# Side-chain replacements in a minibinder against N-acetyl-gamma-glutamyl-phosphate reductase

The target was a bacterial N-acetyl-gamma-glutamyl-phosphate reductase, an enzyme of arginine biosynthesis.

Target sequence: MSERKARVKVGVVGATGYTGAELVRLLSSHPRVELTMLVSRTESGKSLAEVLPHLGGIDLPPLSTLDMERLASECEVVFLAGETGFAMEHAPVLLKTGVPEFAFPGYPAGSEKKILPSWSEKKILQVIDLSADFRLRDPALFQEWYGMPHRAPELLREALYGLPELTPPDAYRYARLIANPGCYPTASALALAPLLSADLVDSECIVIDAKSGVSGAGRSRVSVEYLFTELDENFKPYAVERHRHTPEIEQTLSGIAHQTVRVRFTPHLVPMRRGILCTTYARLRQPVAISDLHALYTTFYGDQPFVWVRPLGDFPATRDVYGSNRCDIGLTIDARTQMAVVISAIDNLVKGAAGQAIQNFNLLMGWEPTLGLPMAGIAP

Starting minibinder, 63 residues: MTLEEILKAANEKFLELKKDYDVETAQDYAYRYLFAAWNSGEITPKEYKELQRKVDKFVEENS

Structure prediction before any mutation:
Amino acid sequence: MSERKARVKVGVVGATGYTGAELVRLLSSHPRVELTMLVSRTESGKSLAEVLPHLGGIDLPPLSTLDMERLASECEVVFLAGETGFAMEHAPVLLKTGVPEFAFPGYPAGSEKKILPSWSEKKILQVIDLSADFRLRDPALFQEWYGMPHRAPELLREALYGLPELTPPDAYRYARLIANPGCYPTASALALAPLLSADLVDSECIVIDAKSGVSGAGRSRVSVEYLFTELDENFKPYAVERHRHTPEIEQTLSGIAHQTVRVRFTPHLVPMRRGILCTTYARLRQPVAISDLHALYTTFYGDQPFVWVRPLGDFPATRDVYGSNRCDIGLTIDARTQMAVVISAIDNLVKGAAGQAIQNFNLLMGWEPTLGLPMAGIAP
Amino acid sequence: MTLEEILKAANEKFLELKKDYDVETAQDYAYRYLFAAWNSGEITPKEYKELQRKVDKFVEENS
């Protein structure tokens, strides 16, 4: 008889939003996961099938109210798929169990010793936050762009920004709080990272033209602009002058480039349910042969199972990645303008949200990044 | 903060936790100090590996 591998007990907060529902869908078939708690602050007391019929008939726990003590006692990992502000309010409580607050040298790490559970009895509760609360390292920048003070700035130093393809693998060994990347930052950073890592482009001359399906706004947004007659057959820019993902993209790319990166980021709403297509433009500092650029990208992502660098002349569409955890990249060079043009496509709810979080979960557990995640999309 | 200050703080955390926890647990907390410094961008990947080796030596000498 083969030994059955132990399953990890997992809670999902915000289980009835688009991202939360996608988490539940993917986690329900993950071979190493036991879903123990599904939390919905607005839909508690209902069966999951009443709210999300596509998850009906699956053996899942009922929707419950928020109960921090129960989450901490019944879960080993908690996914937070809530609104901005929720995670910075509640993650400190969840992370208290068994672990003193981390401190940077010169900051006392909780100046008083707490009674801690033994490490030999284990269990450090780990939190994967799908919101923006822990993505920006600078709490002043968070306040500037999100319009609220950061209520847990002490945790920012230990929050790992979890874009797996751009994160050193050993960083997951010690992380207990993951800041899951935004969808546009995922597509943008993966498209541009090799160029910036190799210092091939002017880091202050980068343009990102991004197109997203409407599910990116979330399930709870109810307004005239999301009515069917306003969205159908209507393609429009939004947040043109200011989008919260701009500082996140710039932070990520600046870290890769080891210098200040600034981007002109312009998002658009496209009449589709899922998908992001990012077209990026960066001015080359010197001429680069297109075959050399392609080789740079294939080498950079060569061991990354979810990133496919398309053959030269081949460019991705959102249909190609629909329902998968892939990021497909196509590239070219326009010699007339000395511009590298790099186009990426993702499913915003999978690689851009829930799938990314599960990829981060796999890495936190020391498992293959692909475990329980779709490699192939659903076409048509 | 200097590399020496970061190392000192990590080693002090190890000694603090070793009083109540096993060596592996106490060492893990010391590594988390180094992780936070690296994650914040205060030390480079090369410096991070160097400090890990020094913590390993300190733990070996004080276990």
């Amino acid at each position: 008889m083969s030994e059955r591998k132990a399953r990890v007990k997992v809670g999902v907060v915000g289980a009835t939003g688009y991202t939360g529902a996608e988490l539940v869908r993917l986690l329900s078939s993950h071979p190493r996961v036991e879903l123990t708690m599904l939390v919905s602050r607005t839909e508690s007391g209902k069966s999951l099938a009443e709210v999300l019929p596509h998850l009906g008939g699956i053996d899942l726990p009922p929707l419950s109210t928020l109960d921090m003590e129960r989450l901490a006692s019944e879960c080993e990992v908690v996914f937070l798929a809530g609104e901005t502000g929720f995670a910075m309010e509640h993650a400190p409580v969840l992370l208290k169990t068994g672990v003193p607050e981390f401190a940077f040298p010169g900051y006392p790490a909780g100046s008083e010793k707490k009674i801690l559970p033994s490490w030999s009895e284990k269990k450090i509760l780990q939190v994967i936050d799908l919101s923006a609360d822990f993505r920006l390292r600078d709490p002043a920048l968070f306040q500037e762009w999100y319009g609220m003070p950061h209520r847990a700035p002490e945790l920012l130093r230990e929050a790992l920004y979890g874009l797996p393809e751009l994160t050193p693998p050993d960083a997951y060994r010690y992380a207990r709080l993951i800041a899951n990347p935004g969808c546009y930052p995922t597509a943008s950073a993966l498209a541009l990272a090799p160029l910036l890592s190799a210092d091939l482009v002017d880091s202050e001359c980068i343009v990102i033209d991004a197109k997203s399906g409407v599910s990116g706004a979330g399930r709870s947004r109810v307004s005239v602009e999301y009515l069917f007659t306003e969205l159908d057959e209507n393609f429009k820019p939004y947040a043109v002058e200011r989008h919260r993902h701009t500082p996140e993209i710039e932070q990520t790319l600046s870290g890769i480039a080891h210098q200040t990166v600034r981007v002109r980021f312009t998002p658009h709403l496209v009449p589709m349910r899922r998908g992001i297509l990012c077209t990026t433009y960066a001015r080359l500092r010197q001429p680069v042969a297109i075959s050399d650029l392609h080789a740079l990208y294939t080498t950079f992502y060569g061991d990354q199972p979810f990133v496919w660098v398309r053959p030269l002349g081949d460019f991705p569409a959102t249909r190609d990645v629909y329902g998968s955890n892939r990021c497909d990249i196509g590239l070219t060079i326009d010699a007339r303008t000395q511009m590298a043009v790099v186009i990426s496509a993702i499913d915003n709810l999978v690689k851009g949200a829930a799938g990314q979080a599960i990829q981060n979960f796999n890495l936190l557990m020391g498992w293959e990044p692909t475990l329980g995640l779709p490699m192939a999309g659903i076409a048509p | 903060m200097t590399l020496e200050e970061i190392l000192k703080a990590a080693n002090e955390k190890f000694l603090e936790l070793k009083k109540d926890y096993d060596v592996e647990t106490a060492q893990d907390y010391a590594y988390r100090y180094l992780f936070a410094a690296w994650n914040s961008g205060e030390i480079t990947p090369k410096e991070y590996k160097e400090l890990q080796r020094k913590v390993d030596k300190f733990v070996e000498e004080n276990s």

The site on the target combined helical residues, including R157, E158, D170, A171 and Y174, with loop residues such as F102, L160 and P168. All structures and effects on binding described here were computed rather than measured.

## 1. D28F

With D28F, in helix 2, the binder was predicted to bind more avidly than the starting design. That design had no reliably placed binding mode, so the aspartate's contacts could not be assigned. The phenylalanine rested against target W119, I124 and Y174, a largely nonpolar group that probably suited a ring better than a carboxylate. This design became the current lead.

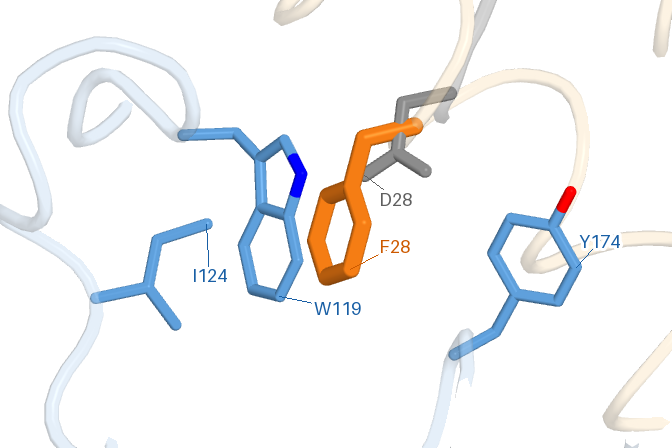
D28F beside target W119, I124 and Y174, with the old side chain in gray, the new one in orange and target residues in blue. Here and below, any dashes link polar atoms that lie close in one sampled model; the text counts only contacts that most of the models share.

## 2. P45Y

In this binder, P45Y in helix 3 boosted predicted binding greatly. The proline had made no lasting contact, whereas the tyrosine lay against target P168 and hydrogen-bonded to D170, plausibly making use of both ring and hydroxyl. Elsewhere, binder R32 and F35 gained packing against target Y174 and L160, while binder D20, D22 and E24 lost contacts with target K113 or S120. The replacement was carried forward.

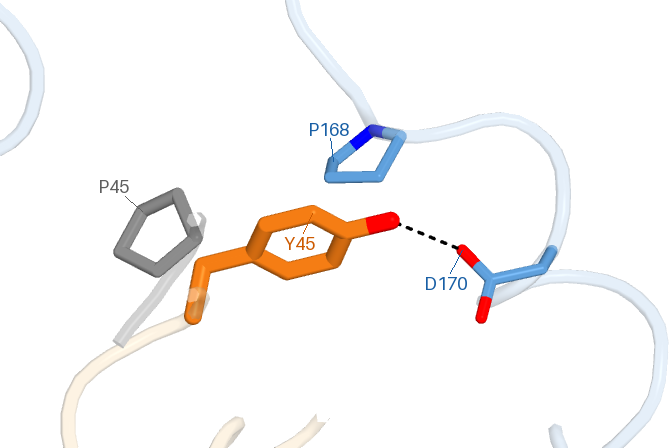
P45Y with target P168 and D170.

## 3. F28N

In the F28N variant, interaction with the target was predicted to be disfavoured relative to the current lead. The phenylalanine had touched target W119 and Y174, but the smaller, polar asparagine kept only W119. Losing the aromatic contact with Y174 apparently outweighed a restored salt bridge between binder D20 and target K113. F28 was retained.

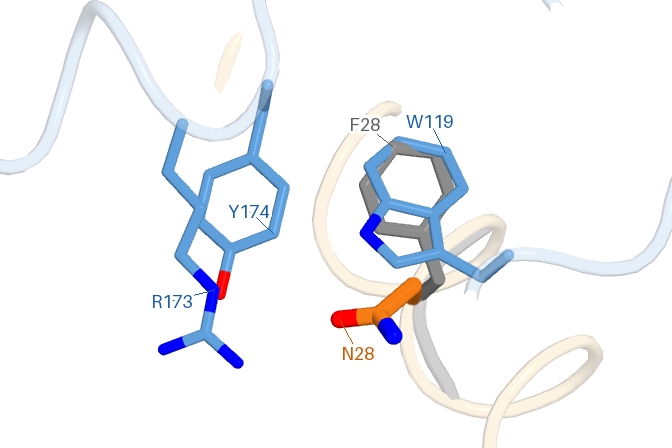
F28N near target W119, R173 and Y174, with the old binder laid onto the new pose.

## 4. S40W

After the S40W replacement in helix 2, predicted affinity was roughly maintained. The serine had touched target R157, and the tryptophan also reached R137 and L156. Binder D22 and E24 gained contacts around target W119 and S120 as well. The contacts did not explain why this broader interface brought no advantage, and the current lead stood.

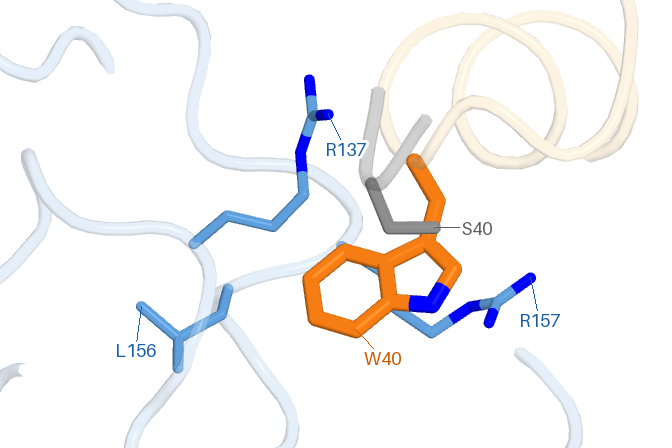
S40W with target R137, L156 and R157.

## 5. A37F

The effect of A37F, in helix 2, was to reduce predicted binding. The alanine had only grazed target R157, while the phenylalanine packed against it. Closer contact did not account for the decline, although the bulky ring may have been awkward to accommodate. The replacement was dropped.

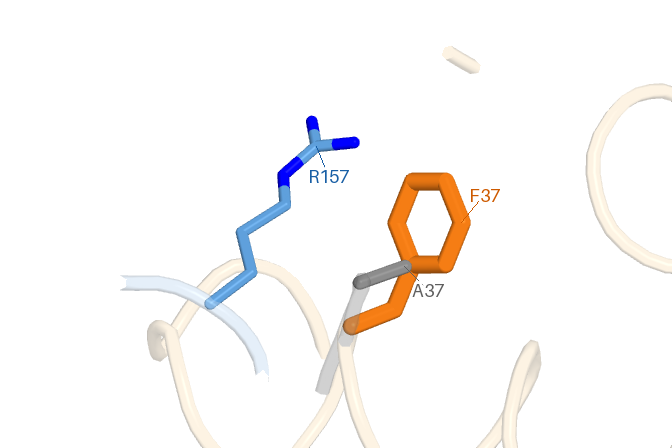
A37F beside target R157.

## 6. Y21R

With Y21R, in the loop between helices 1 and 2, the binder was expected to bind less avidly. The tyrosine had brushed target K114, and the arginine found no consistent partner. A positive charge near that lysine may have been unfavourable, though so faint a contact was thin evidence. Y21 was kept.

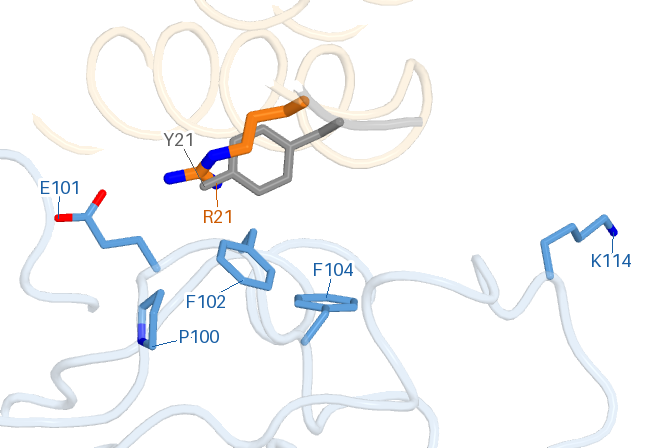
Y21R with target P100, E101, F102, F104 and K114.

## 7. Y45V

In this binder, Y45V reduced predicted binding sharply. Valine, short and without a hydroxyl, scarcely reached target P168 and could not reproduce the tyrosine's hydrogen bond to D170. Binder R32 also lost its packing against target Y174, and new contacts with target S118 and S120 did not compensate. The poor showing of both proline and valine suggested that this position depended on tyrosine's reach, its hydrogen bond, or both. Y45 stayed.

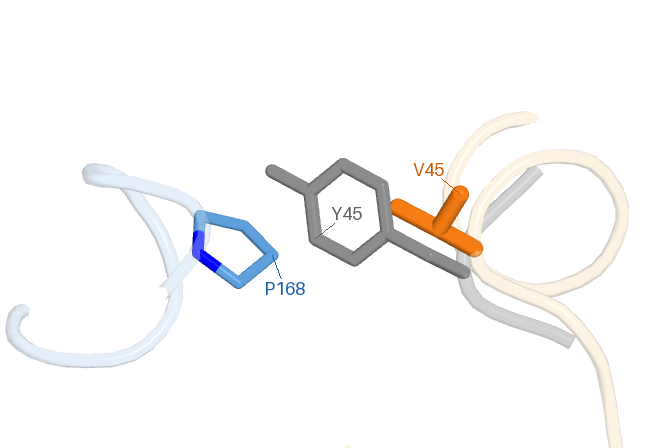
Y45V beside target P168, with the old binder laid onto the new pose.

## 8. A36I

In the A36I variant, altered in helix 2, the modelled interaction was favoured. The alanine had made only glancing contact with target R157, whereas isoleucine met F102, F104, R157 and E158. Its branched side chain probably filled space between the aromatic rings and the aliphatic parts of the charged residues. Binder D22, E24 and T25 also gained contacts with target S118 or S120. This design became the current lead.

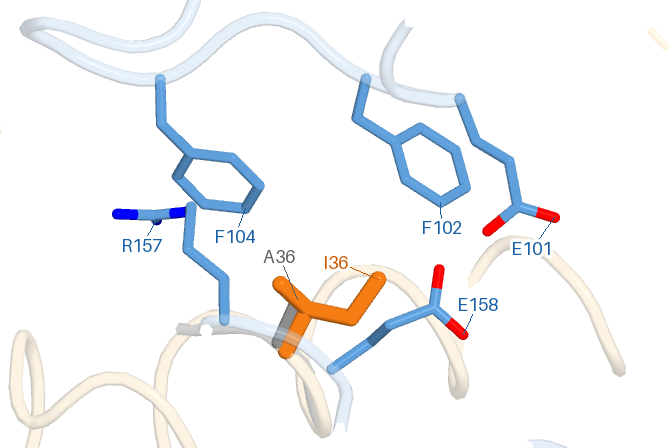
A36I among target E101, F102, F104, R157 and E158, with the old binder laid onto the new pose.

## 9. M1F and T25W

After M1F at the N-terminus and T25W in helix 2, predicted affinity worsened. The methionine had rested on target P105, but the phenylalanine held no stable contact. The threonine had packed against target S118 and W119, hydrogen-bonding to S118 and the backbone of W119 and S120; the tryptophan instead lay against P117 and K122.

The binder shifted, its D22 and E24 lost contact with target S120, and its Y29 lost a hydrogen bond to the target P117 backbone. Tryptophan's bulk may have caused the movement, but neither replacement was tested alone. Both were dropped.

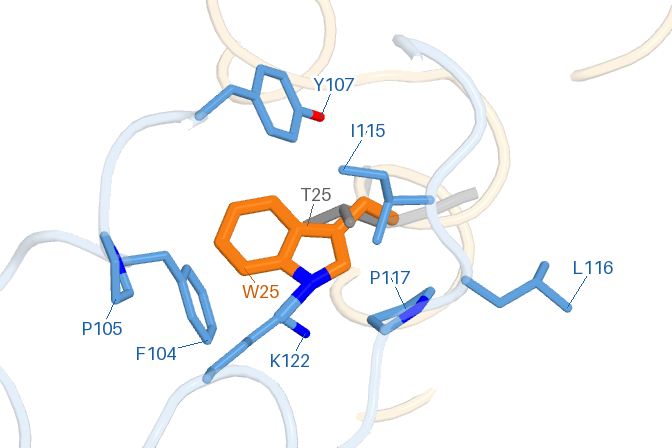
T25W with target residues including F104, P105, P117 and K122, with the old binder laid onto the new pose.

## 10. Y31I and Y48W

What Y31I in helix 2 and Y48W in helix 3 did together was boost predicted binding. Isoleucine preserved the packing of position 31 against target Y174. At position 48, tyrosine had skimmed target D170 and Y174, while the larger tryptophan settled against A171 and Y174. Better coverage of this helix may have outweighed the contacts lost with target S118 and S120, although the gain could not be assigned to either replacement. Both entered the current lead.

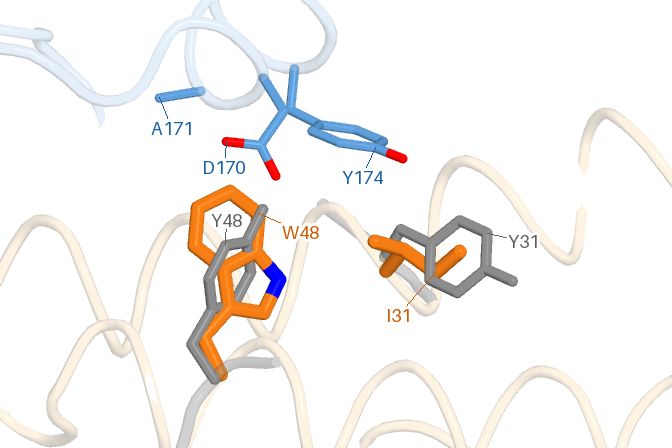
Y31I and Y48W with target D170, A171 and Y174, with the old binder laid onto the new pose.

## 11. D20G

With D20G, in helix 1, the binder was predicted to bind much as before. The aspartate had been in marginal contact with target K114, and glycine had no regular partner, so there was probably little to lose. The current lead was unchanged.

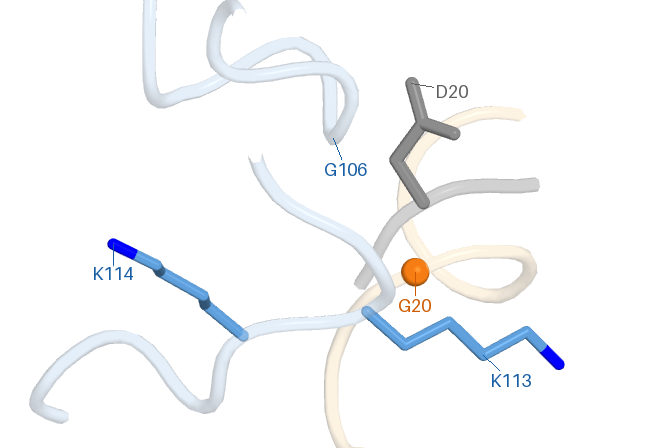
D20G with target G106, K113 and K114.

## 12. A37L

In this binder, A37L did not appreciably alter computed binding. The alanine had no persistent contact in the current lead, and leucine only just reached target R157, consistent with a peripheral position. The replacement was not adopted.

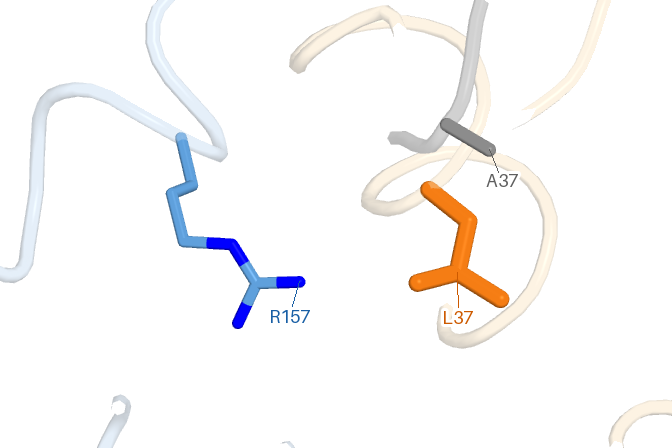
A37L beside target R157.

## 13. Y29N

In the Y29N variant, altered in helix 2, the predicted interaction was essentially unaffected. Both side chains lay against target F102, and asparagine added a hydrogen bond to its backbone. That bond may have offset the loss of the aromatic ring. Y29 was retained.

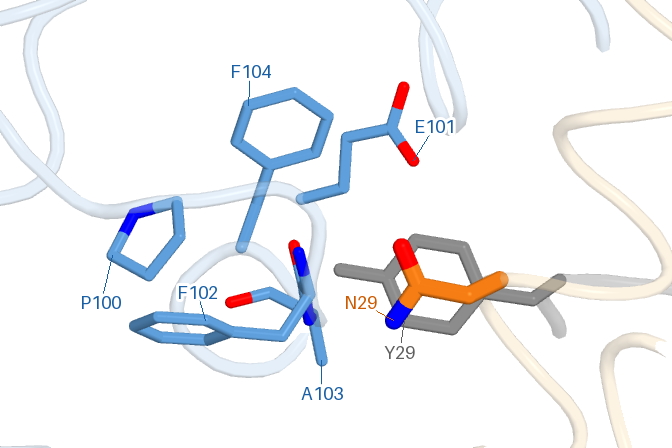
Y29N with target P100, E101, F102, A103 and F104.

## Final design and target preferences

Design 10 was the best overall. It carried D28F, Y31I, A36I, P45Y and Y48W, had a confidently modelled interface, and was predicted to bind far better than the start.

Final sequence: MTLEEILKAANEKFLELKKDYDVETAQFYAIRYLFIAWNSGEITYKEWKELQRKVDKFVEENS

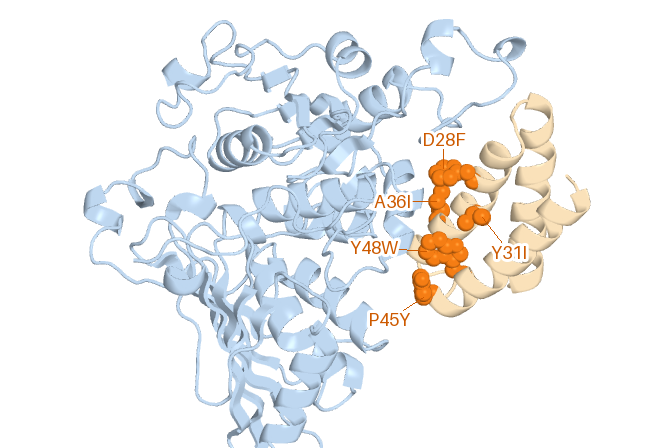
The final complex, with the target in pale blue, the binder in pale orange and side chains that differ from the start as orange spheres.

The predictions favoured nonpolar side chains on binder helices 2 and 3 covering target L160, P168, A171 and Y174. The clearest preference was for tyrosine at binder position 45, joining packing against target P168 with a hydrogen bond to D170. An aromatic ring at 28 and a branched hydrophobic residue at 36 were also favoured, as were I31 and W48 as a pair.

Other binder residues took part but were never varied. F35 and W38 extended the nonpolar face, L17 touched target F102, and N39 hydrogen-bonded to the backbone of target R157 and A159. Binder R32, E42 and K49 formed salt bridges with target E158, R157 and D170, respectively.

The predictions argued against small polar or acidic residues at binder position 28, proline or valine at 45, phenylalanine at 37, arginine at 21, and M1F combined with T25W. Added bulk near target R157 improved predicted binding at position 36 but not at 37 or 40, so extra contact alone was an unreliable guide.